Q: What are the two sequences?

A: The target is a DUF7668 domain-containing protein from Oscillospiraceae, possibly just one domain of it: MHGYQIRTLIEKMYLIQRLIVEQNWDELKKTCKIACEVEEILYEINQYPGKITCCENINDFFDTLVLGDFDGFNIYATIDFWYDNEQSDLSMECYAEFYGRLLKSITLNKVHVF

The starting design is an 83-residue minibinder: GSKNYTEANKRFLRRLTRLAKKAIHPKPKGMYEKLIEKVESYGDSFSLETLESLRDYLKNEMKVPESAIQKQILAYRNFLLFQ

Folding the sequences together gives this model.
């Protein structure tokens, strides 16, 4: 997987995570496909004590990225949520479809402790 | 083929430490704590060989669910590949 694809993917996943943290469901639906219910997302994020926050350090955010196998077109990826500015074990999983350098689509699959 | 991946090893251990600190469920928390000990037992080794050792540990000794195995092994592999 090329560096420019990884950068595109993580920037999009950061936006998706920010929209979840802000509970901006209308904008989330315009930003990605959603293969889970908002109620399921809220259930998972509300199990944790503290305040859900966005990571402000791009390197720390990147270190939470876990990439699945890339077949040249499709990939699963996860990143972790942050509470009180600390990394948690709660993740969001996305499925991304690339056509060359173009991120053709991205789907939010679930929010889960894997 | 192992090289000196001391920084990748430190970053992966830091990841596990953060996960263990914030975990709210006993089974995942215990898994992260055991993984810290296991990865520390590899010393400076951070390779495909230690990845397979870690996979076997998760599956056969800890008997964790397959989804948790895949998540941690993919994380380890990604630190190996991108460092």
């Amino acid at each position: 997987m090329h560096g420019y694809q990884i950068r595109t993917l993580i920037e999009k996943m950061y936006l998706i995570q920010r929209l979840i943290v802000e509970q901006n469901w209308d904008e989330l639906k315009k930003t990605c496909k959603i293969a889970c219910e908002v109620e399921e997302i809220l259930y998972e994020i509300n199990q944790y004590p503290g305040k859900i926050t966005c990571c402000e350090n791009i390197n720390d955010f990147f270190d939470t990225l876990v990439l699945g196998d890339f077949d040249g077109f499709n990939i699963y990826a996860t990143i972790d949520f942050w509470y009180d500015n600390e990394q948690s074990d709660l993740s969001m999983e996305c499925y991304a479809e690339f056509y060359g350098r173009l991120l053709k689509s991205i789907t939010l699959n679930k929010v889960h402790v894997f | 083929g192992s090289k000196n991946y001391t920084e990748a090893n430190k970053r992966f251990l830091r990841r596990l430490t953060r996960l263990a600190k914030k975990a709210i469920h006993p089974k995942p928390k215990g898994m992260y704590e055991k993984l810290i000990e296991k990865v520390e037992s590899y010393g400076d080794s951070f390779s495909l060989e230690t990845l397979e050792s870690l996979r076997d540990y998760l599956k056969n000794e800890m008997k964790v669910p397959e989804s948790a195995i895949q998540k941690q092994i993919l994380a380890y592999r990604n630190f190996l590949l991108f460092q």

Q: Where do they meet?

A: The target offers an acidic surface, including Asp60 and Asp63 on a helix, Asp80 on a strand, and Asp84, Glu86 and Asp89 in a loop. Nonpolar patches lie at Val66 and Leu67 and at Val113 and Phe114. The binder faces this site with helices 1, 2 and 4 and the loop after helix 1. All structures and binding changes here come from computer predictions, not laboratory measurements.

Q: Each variant builds on the best design so far, initially the starting one. What do Ala68→Tyr and Phe79→Leu, both in binder helix 4, do together?

A: Predicted affinity decreases, and neither swap is kept. Tyr68 rests against the target's Val113 and Phe114, where alanine only grazed Phe114, while position 79 still just brushes the target's Asp63. The binder's Lys22, Pro28 and Tyr32 each lose an interaction. The larger ring may shift the binder, though the swaps cannot be judged separately.

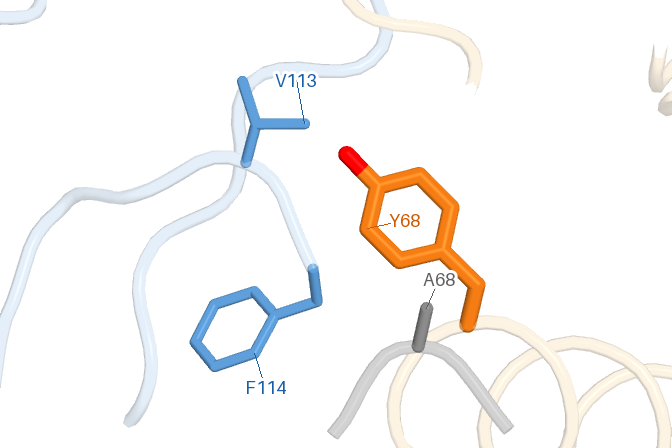
Ala68→Tyr beside the target's Val113 and Phe114, with the old side chain gray, the new one orange and target residues blue. Here and below, any dashes link polar atoms that lie close in one sampled model; the text follows the consensus of the predictions, so the two can differ.

Q: What about Leu19→Asn in helix 1, with Phe79→His?

A: The pair is predicted to be severely damaging and is dropped. Leu19 lies against the target's Gln87 and Asp89, and Phe79 is marginal to the interface. The variant has no reliable docked position, so losing leucine's nonpolar bulk is only a possible cause.

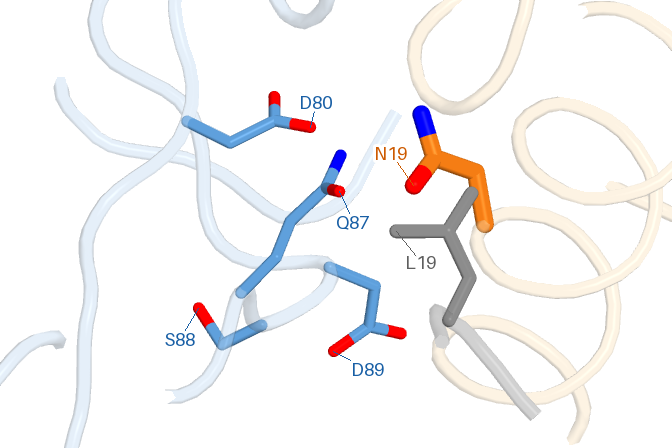
Leu19→Asn overlaid on the earlier design's pose, near the target's Asp80, Gln87, Ser88 and Asp89.

Q: How does Ile24→Met, in the loop after helix 1, fare?

A: It is a far poorer predicted binder, so isoleucine stays. Ile24 nestles against the target's Gln47 and Tyr48, whereas the methionine variant cannot be placed with confidence. A stiff, branched side chain may steady this loop better than a flexible one.

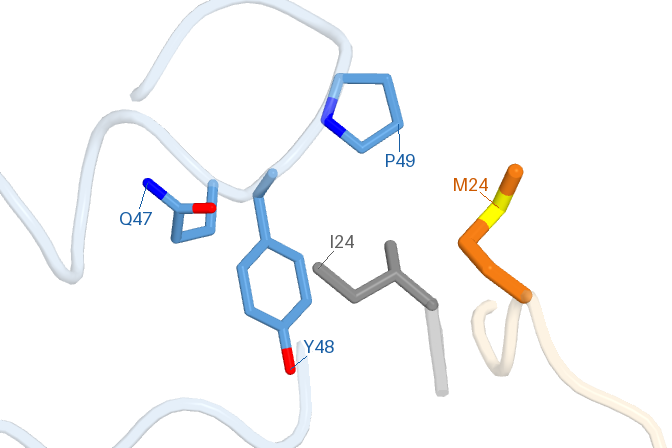
Ile24→Met with the target's Gln47, Tyr48 and Pro49.

Q: And Lys22→Arg in helix 1, with Lys27→Ala in helix 2?

A: Predicted affinity increases, and both swaps carry forward. Lys22 forms a salt bridge with the target's Glu86 and touches Gln87 and Ser88. Arginine bridges both Asp84 and Glu86, hydrogen-bonds to the backbone of Pro49, and lies against Tyr83 and Ser88. Its broad guanidinium group can serve several acceptors at once. Position 27 has no lasting target contact either way, so arginine is the likelier contributor, though this variant does not isolate it.

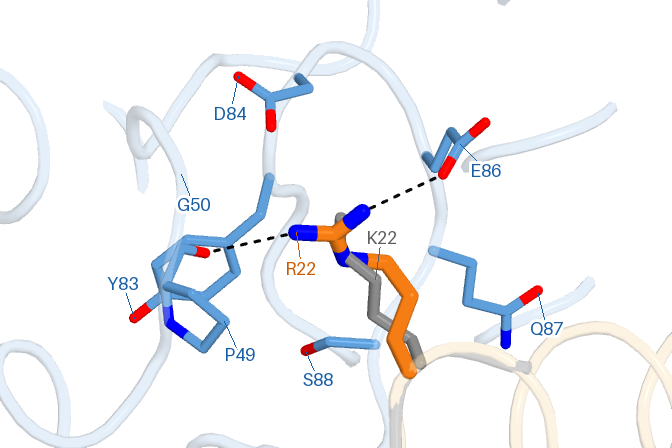
Lys22→Arg among the target's Pro49, Tyr83, Asp84 and Glu86.

Q: What does Pro28→Tyr do in helix 2?

A: It is predicted to be advantageous and joins the best design so far. Proline touches only the target's Val113, while tyrosine also reaches Phe114, plausibly covering more of that nonpolar patch. Other contacts rearrange too, with the binder's Asn78 moving its hydrogen bond from the backbone of the target's Leu65 to that of Leu67.

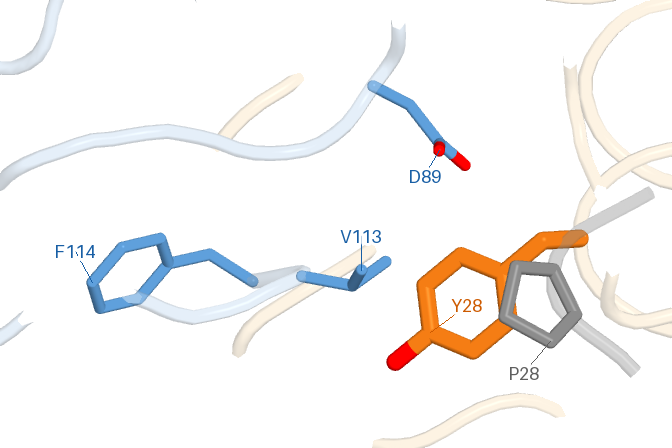
Pro28→Tyr near the target's Asp89, Val113 and Phe114.

Q: What happens with Ala68→Phe alone?

A: Predicted affinity decreases sharply, and alanine remains. The ring presses on the target's Phe114, which alanine hardly reaches, but the binder's Lys71 comes away from the target's Val66. Both variants with a ring at 68 fare worse, suggesting limited room, although the contacts do not account for so large a drop.

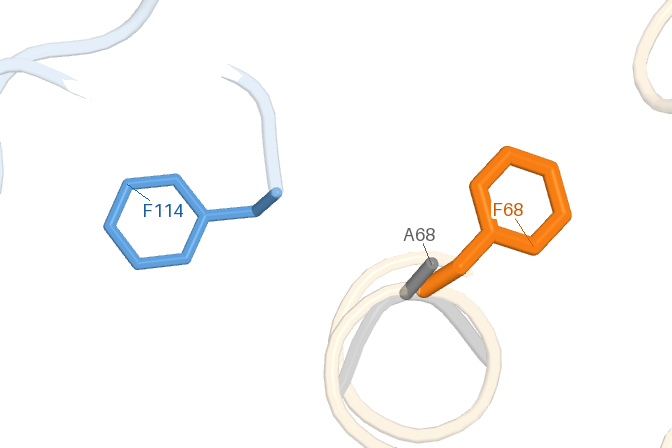
Ala68→Phe next to the target's Phe114.

Q: What about Arg22→His?

A: This swap is predicted to be highly damaging and is discarded. Histidine touches the target's Glu86 and hydrogen-bonds to the backbone of Gln87, but gives up both salt bridges and the contacts with Pro49 and Tyr83. The binder's Lys21 also loses its bridge to Glu86. Histidine, shorter and mostly uncharged, seems ill suited to this acidic loop.

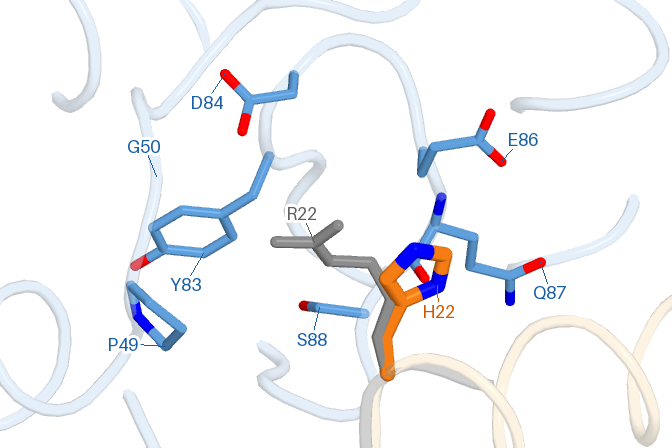
Arg22→His with the target's Pro49, Tyr83, Asp84, Glu86 and Gln87.

Q: And Arg18→His, one turn back along helix 1?

A: The variant is a poorer predicted binder, so Arg18 stays. Both side chains lie against the target's Gln87, but only arginine forms a salt bridge with Asp60. Reduced reach and charge probably explain the loss.

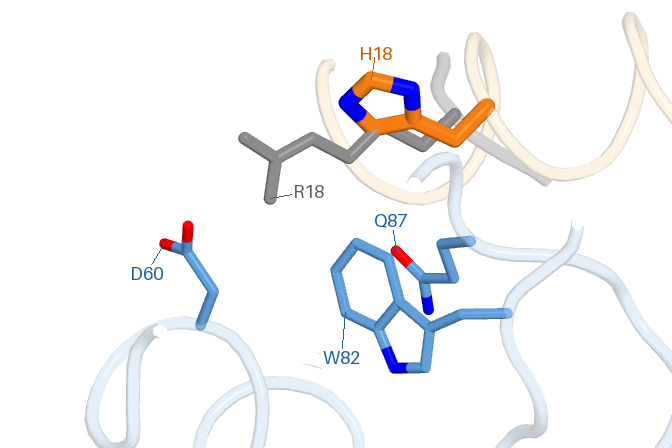
Arg18→His near the target's Asp60, Trp82 and Gln87.

Q: What does Asn78→Pro do in helix 4?

A: Predicted affinity decreases steeply, and the swap is left behind. Asparagine touches the target's Leu67 and hydrogen-bonds to its backbone, while proline holds no contact. The binder's Ala75, Phe79 and Phe82 lose contacts as well. Proline lacks the backbone NH that a helix needs, so it may distort this whole stretch.

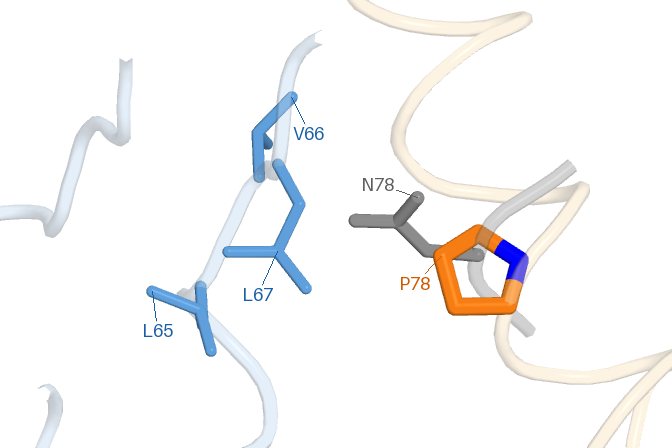
Asn78→Pro opposite the target's Leu65, Val66 and Leu67.

Q: How does Leu19→Lys fare?

A: It is predicted to be damaging and is not adopted. Lysine keeps leucine's contact with the target's Asp89, loses Gln87 and gains a salt bridge with Asp80. However, the binder's Lys71 loses its own bridge to Asp80, along with its contacts with the target's Val66 and Ser91. The two lysines appear to compete for one partner.

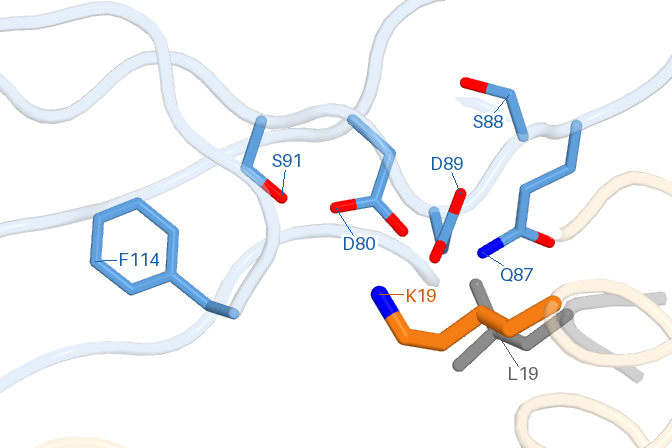
Lys replacing Leu19 near the target's Asp80, Gln87, Asp89 and Ser91.

Q: And Leu19→Tyr?

A: This is a better predicted binder and becomes the best design so far. Tyrosine keeps the contacts with the target's Gln87 and Asp89, extends to Ser88 and Asp80, and hydrogen-bonds to Asp80. The binder's Lys71 again loses its salt bridge, but now hydrogen-bonds to the target's Thr78, and the binder's Arg18 gains a hydrogen bond to Gln87. A broad, uncharged ring with a polar tip seems to fit this spot.

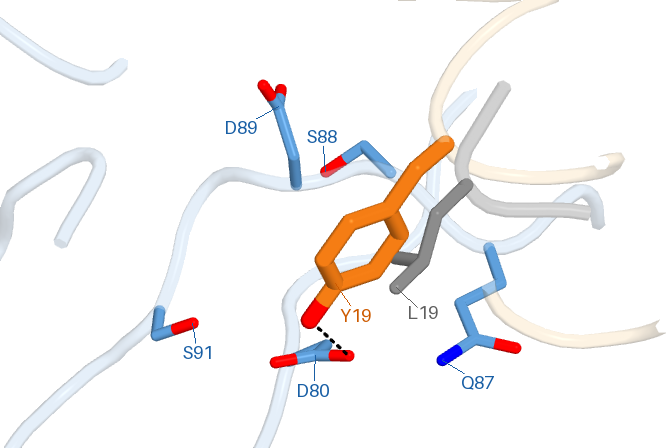
Leu19→Tyr with the target's Asp80, Gln87, Ser88 and Asp89.

Q: What about Arg77→Lys in helix 4?

A: It is predicted to be tolerated, with no clear gain, so arginine stays. The salt bridge with the target's Asp69 disappears and lysine finds no stable partner, suggesting that this bridge contributes little.

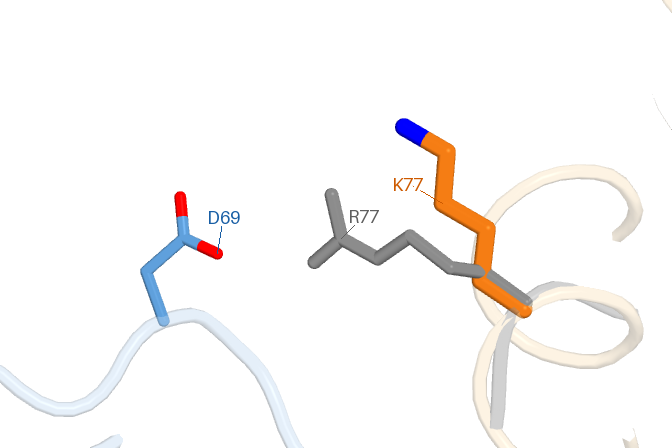
Arg77→Lys beside the target's Asp69.

Q: What do Arg11→Gln in helix 1 and Phe79→Met do together?

A: Predicted affinity is essentially unchanged, and neither is kept. Gln11 and Met79 make no steady target contact. The target's Asp63 loses its salt bridges with the binder's Arg11 and Arg14, as well as its glancing contact with Phe79. These interactions look dispensable, unless the two swaps offset each other.

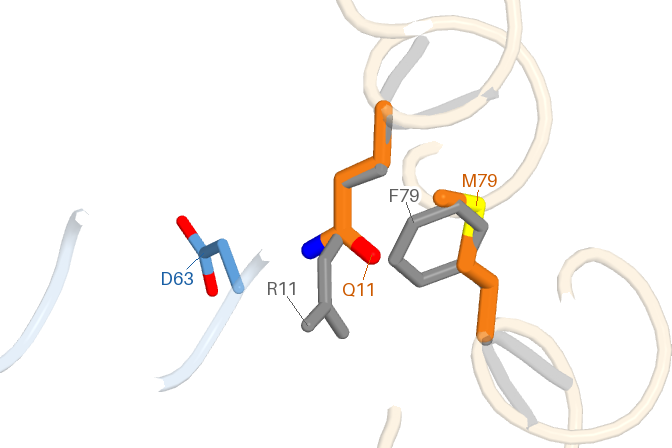
Arg11→Gln and Phe79→Met around the target's Asp63.

Q: And Asn78→Met?

A: The swap is predicted to be tolerated but no improvement, so asparagine remains. Methionine gives up the hydrogen bond to the backbone of the target's Leu67, keeps touching Val66 and Leu67, and adds Leu65. Nonpolar contact may make up for the bond, which supports the idea that proline's problem lies in the helix backbone.

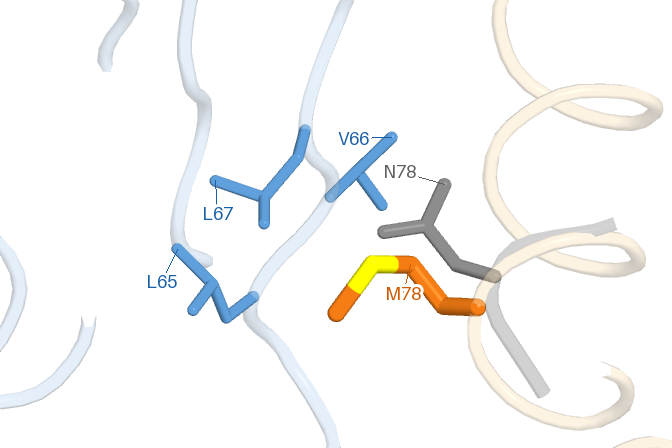
Asn78→Met along the target's Leu65, Val66 and Leu67.

Q: What about Arg22→Lys with Ala23→Glu, in the adjoining loop?

A: The result is a much poorer predicted binder, and both are dropped. Lysine keeps the salt bridge with the target's Glu86 but loses Asp84, Pro49 and Tyr83. Ala23 skims the target's Asp89, whereas glutamate makes no lasting contact and brings negative charge toward an acidic loop. Either swap, or both, could be responsible.

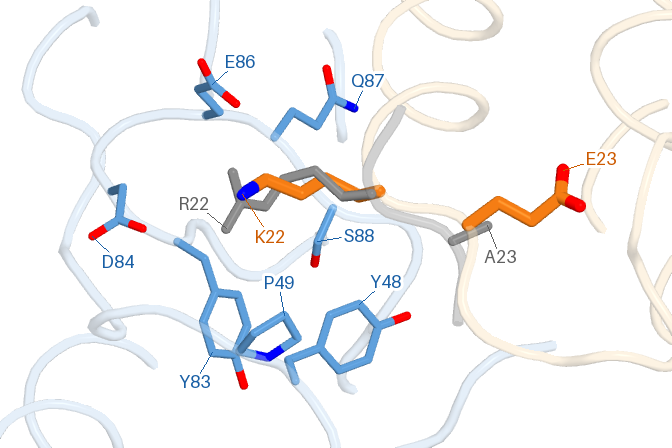
Arg22→Lys and Ala23→Glu near the target's Pro49, Tyr83, Asp84 and Glu86.

Q: How does Arg15→Phe in helix 1 fare?

A: It is predicted to be very damaging, so arginine is retained. Both residues only brush the target, including Val66 and Asp80, while the binder's Arg22, Ile24 and His25 each lose a contact in the variant. The contacts do not really explain the size of the loss, though removing positive charge near an acidic surface may contribute.

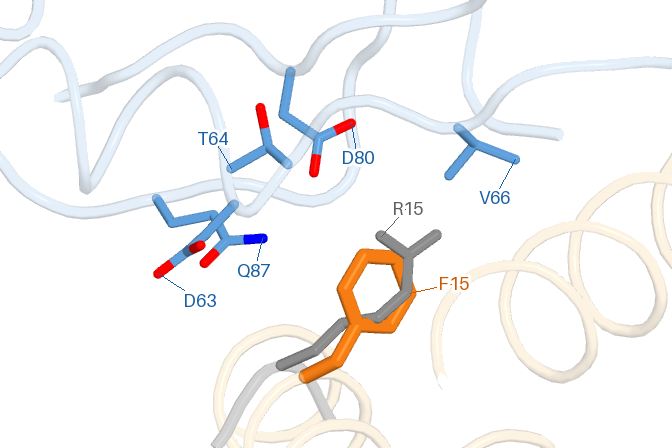
Arg15→Phe near the target's Asp63, Thr64, Val66, Asp80 and Gln87.

Q: And Tyr32→Lys in helix 2?

A: Predicted affinity decreases greatly, and tyrosine stays. Tyr32 rests on the target's Asp89 and hydrogen-bonds to it. Lysine could in principle pair with that aspartate, yet no dependable binding pose emerges. The ring may be needed to shape the interface or support the binder's fold.

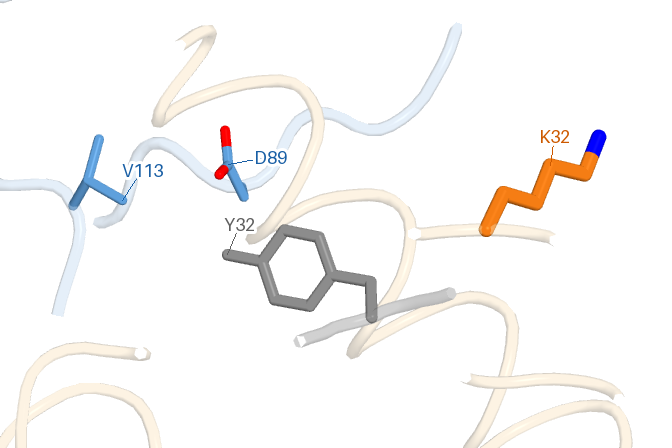
Tyr32→Lys superimposed on the earlier design's pose, by the target's Asp89 and Val113.

Q: What does Leu48→Phe do in binder helix 3?

A: It is predicted to be tolerated, without benefit, and is not carried forward. Neither side chain has a steady contact with the target. The binder's Lys71 trades the target's Val66 and Thr78 for a hydrogen bond to the backbone of Asp89, with little apparent consequence.

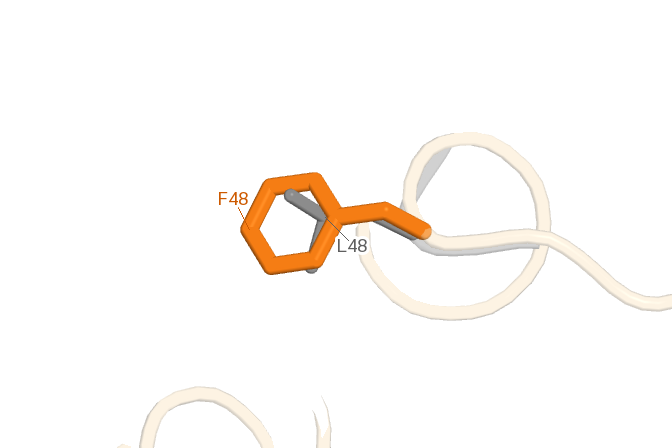
Leu48→Phe, with no target residue close enough to be drawn.

Q: Which design is best overall?

A: The one combining Leu19→Tyr, Lys22→Arg, Lys27→Ala and Pro28→Tyr. It is a far better predicted binder than the start, with a confidently modelled interface.

Its sequence is: GSKNYTEANKRFLRRLTRYAKRAIHPAYKGMYEKLIEKVESYGDSFSLETLESLRDYLKNEMKVPESAIQKQILAYRNFLLFQ

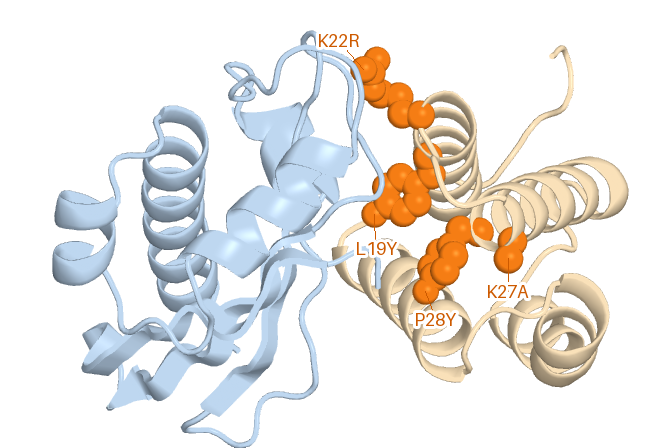
The whole final complex, with the target pale blue, the binder pale orange and side chains that differ from the start as orange spheres.

Q: So what does this target want from a binder?

A: The predictions favor long, positively charged side chains and tyrosines around the target's acidic loop. Binder position 22 does best with arginine, which spans the target's Asp84, Glu86 and Pro49 backbone. Arginine is also preferred to histidine at 18 and to phenylalanine at 15. Tyrosine suits binder position 19, against the target's Asp80 and Gln87 to Asp89, and position 32, against Asp89. For nonpolar contact, the predictions favor the binder's Tyr28 on the target's Val113 and Phe114, and the binder's Ile24 on the target's Gln47 and Tyr48.

Binder position 78 accepts asparagine or methionine, and positions 11, 48 and 77 appear forgiving. The predictions argue against aromatic bulk at 68, proline at 78, methionine at 24, histidine at 22, and the pairing of Lys22 with Glu23. They also disfavor lysine at 19 or 32, so even on this acidic surface, added positive charge is no substitute for a side chain that fits.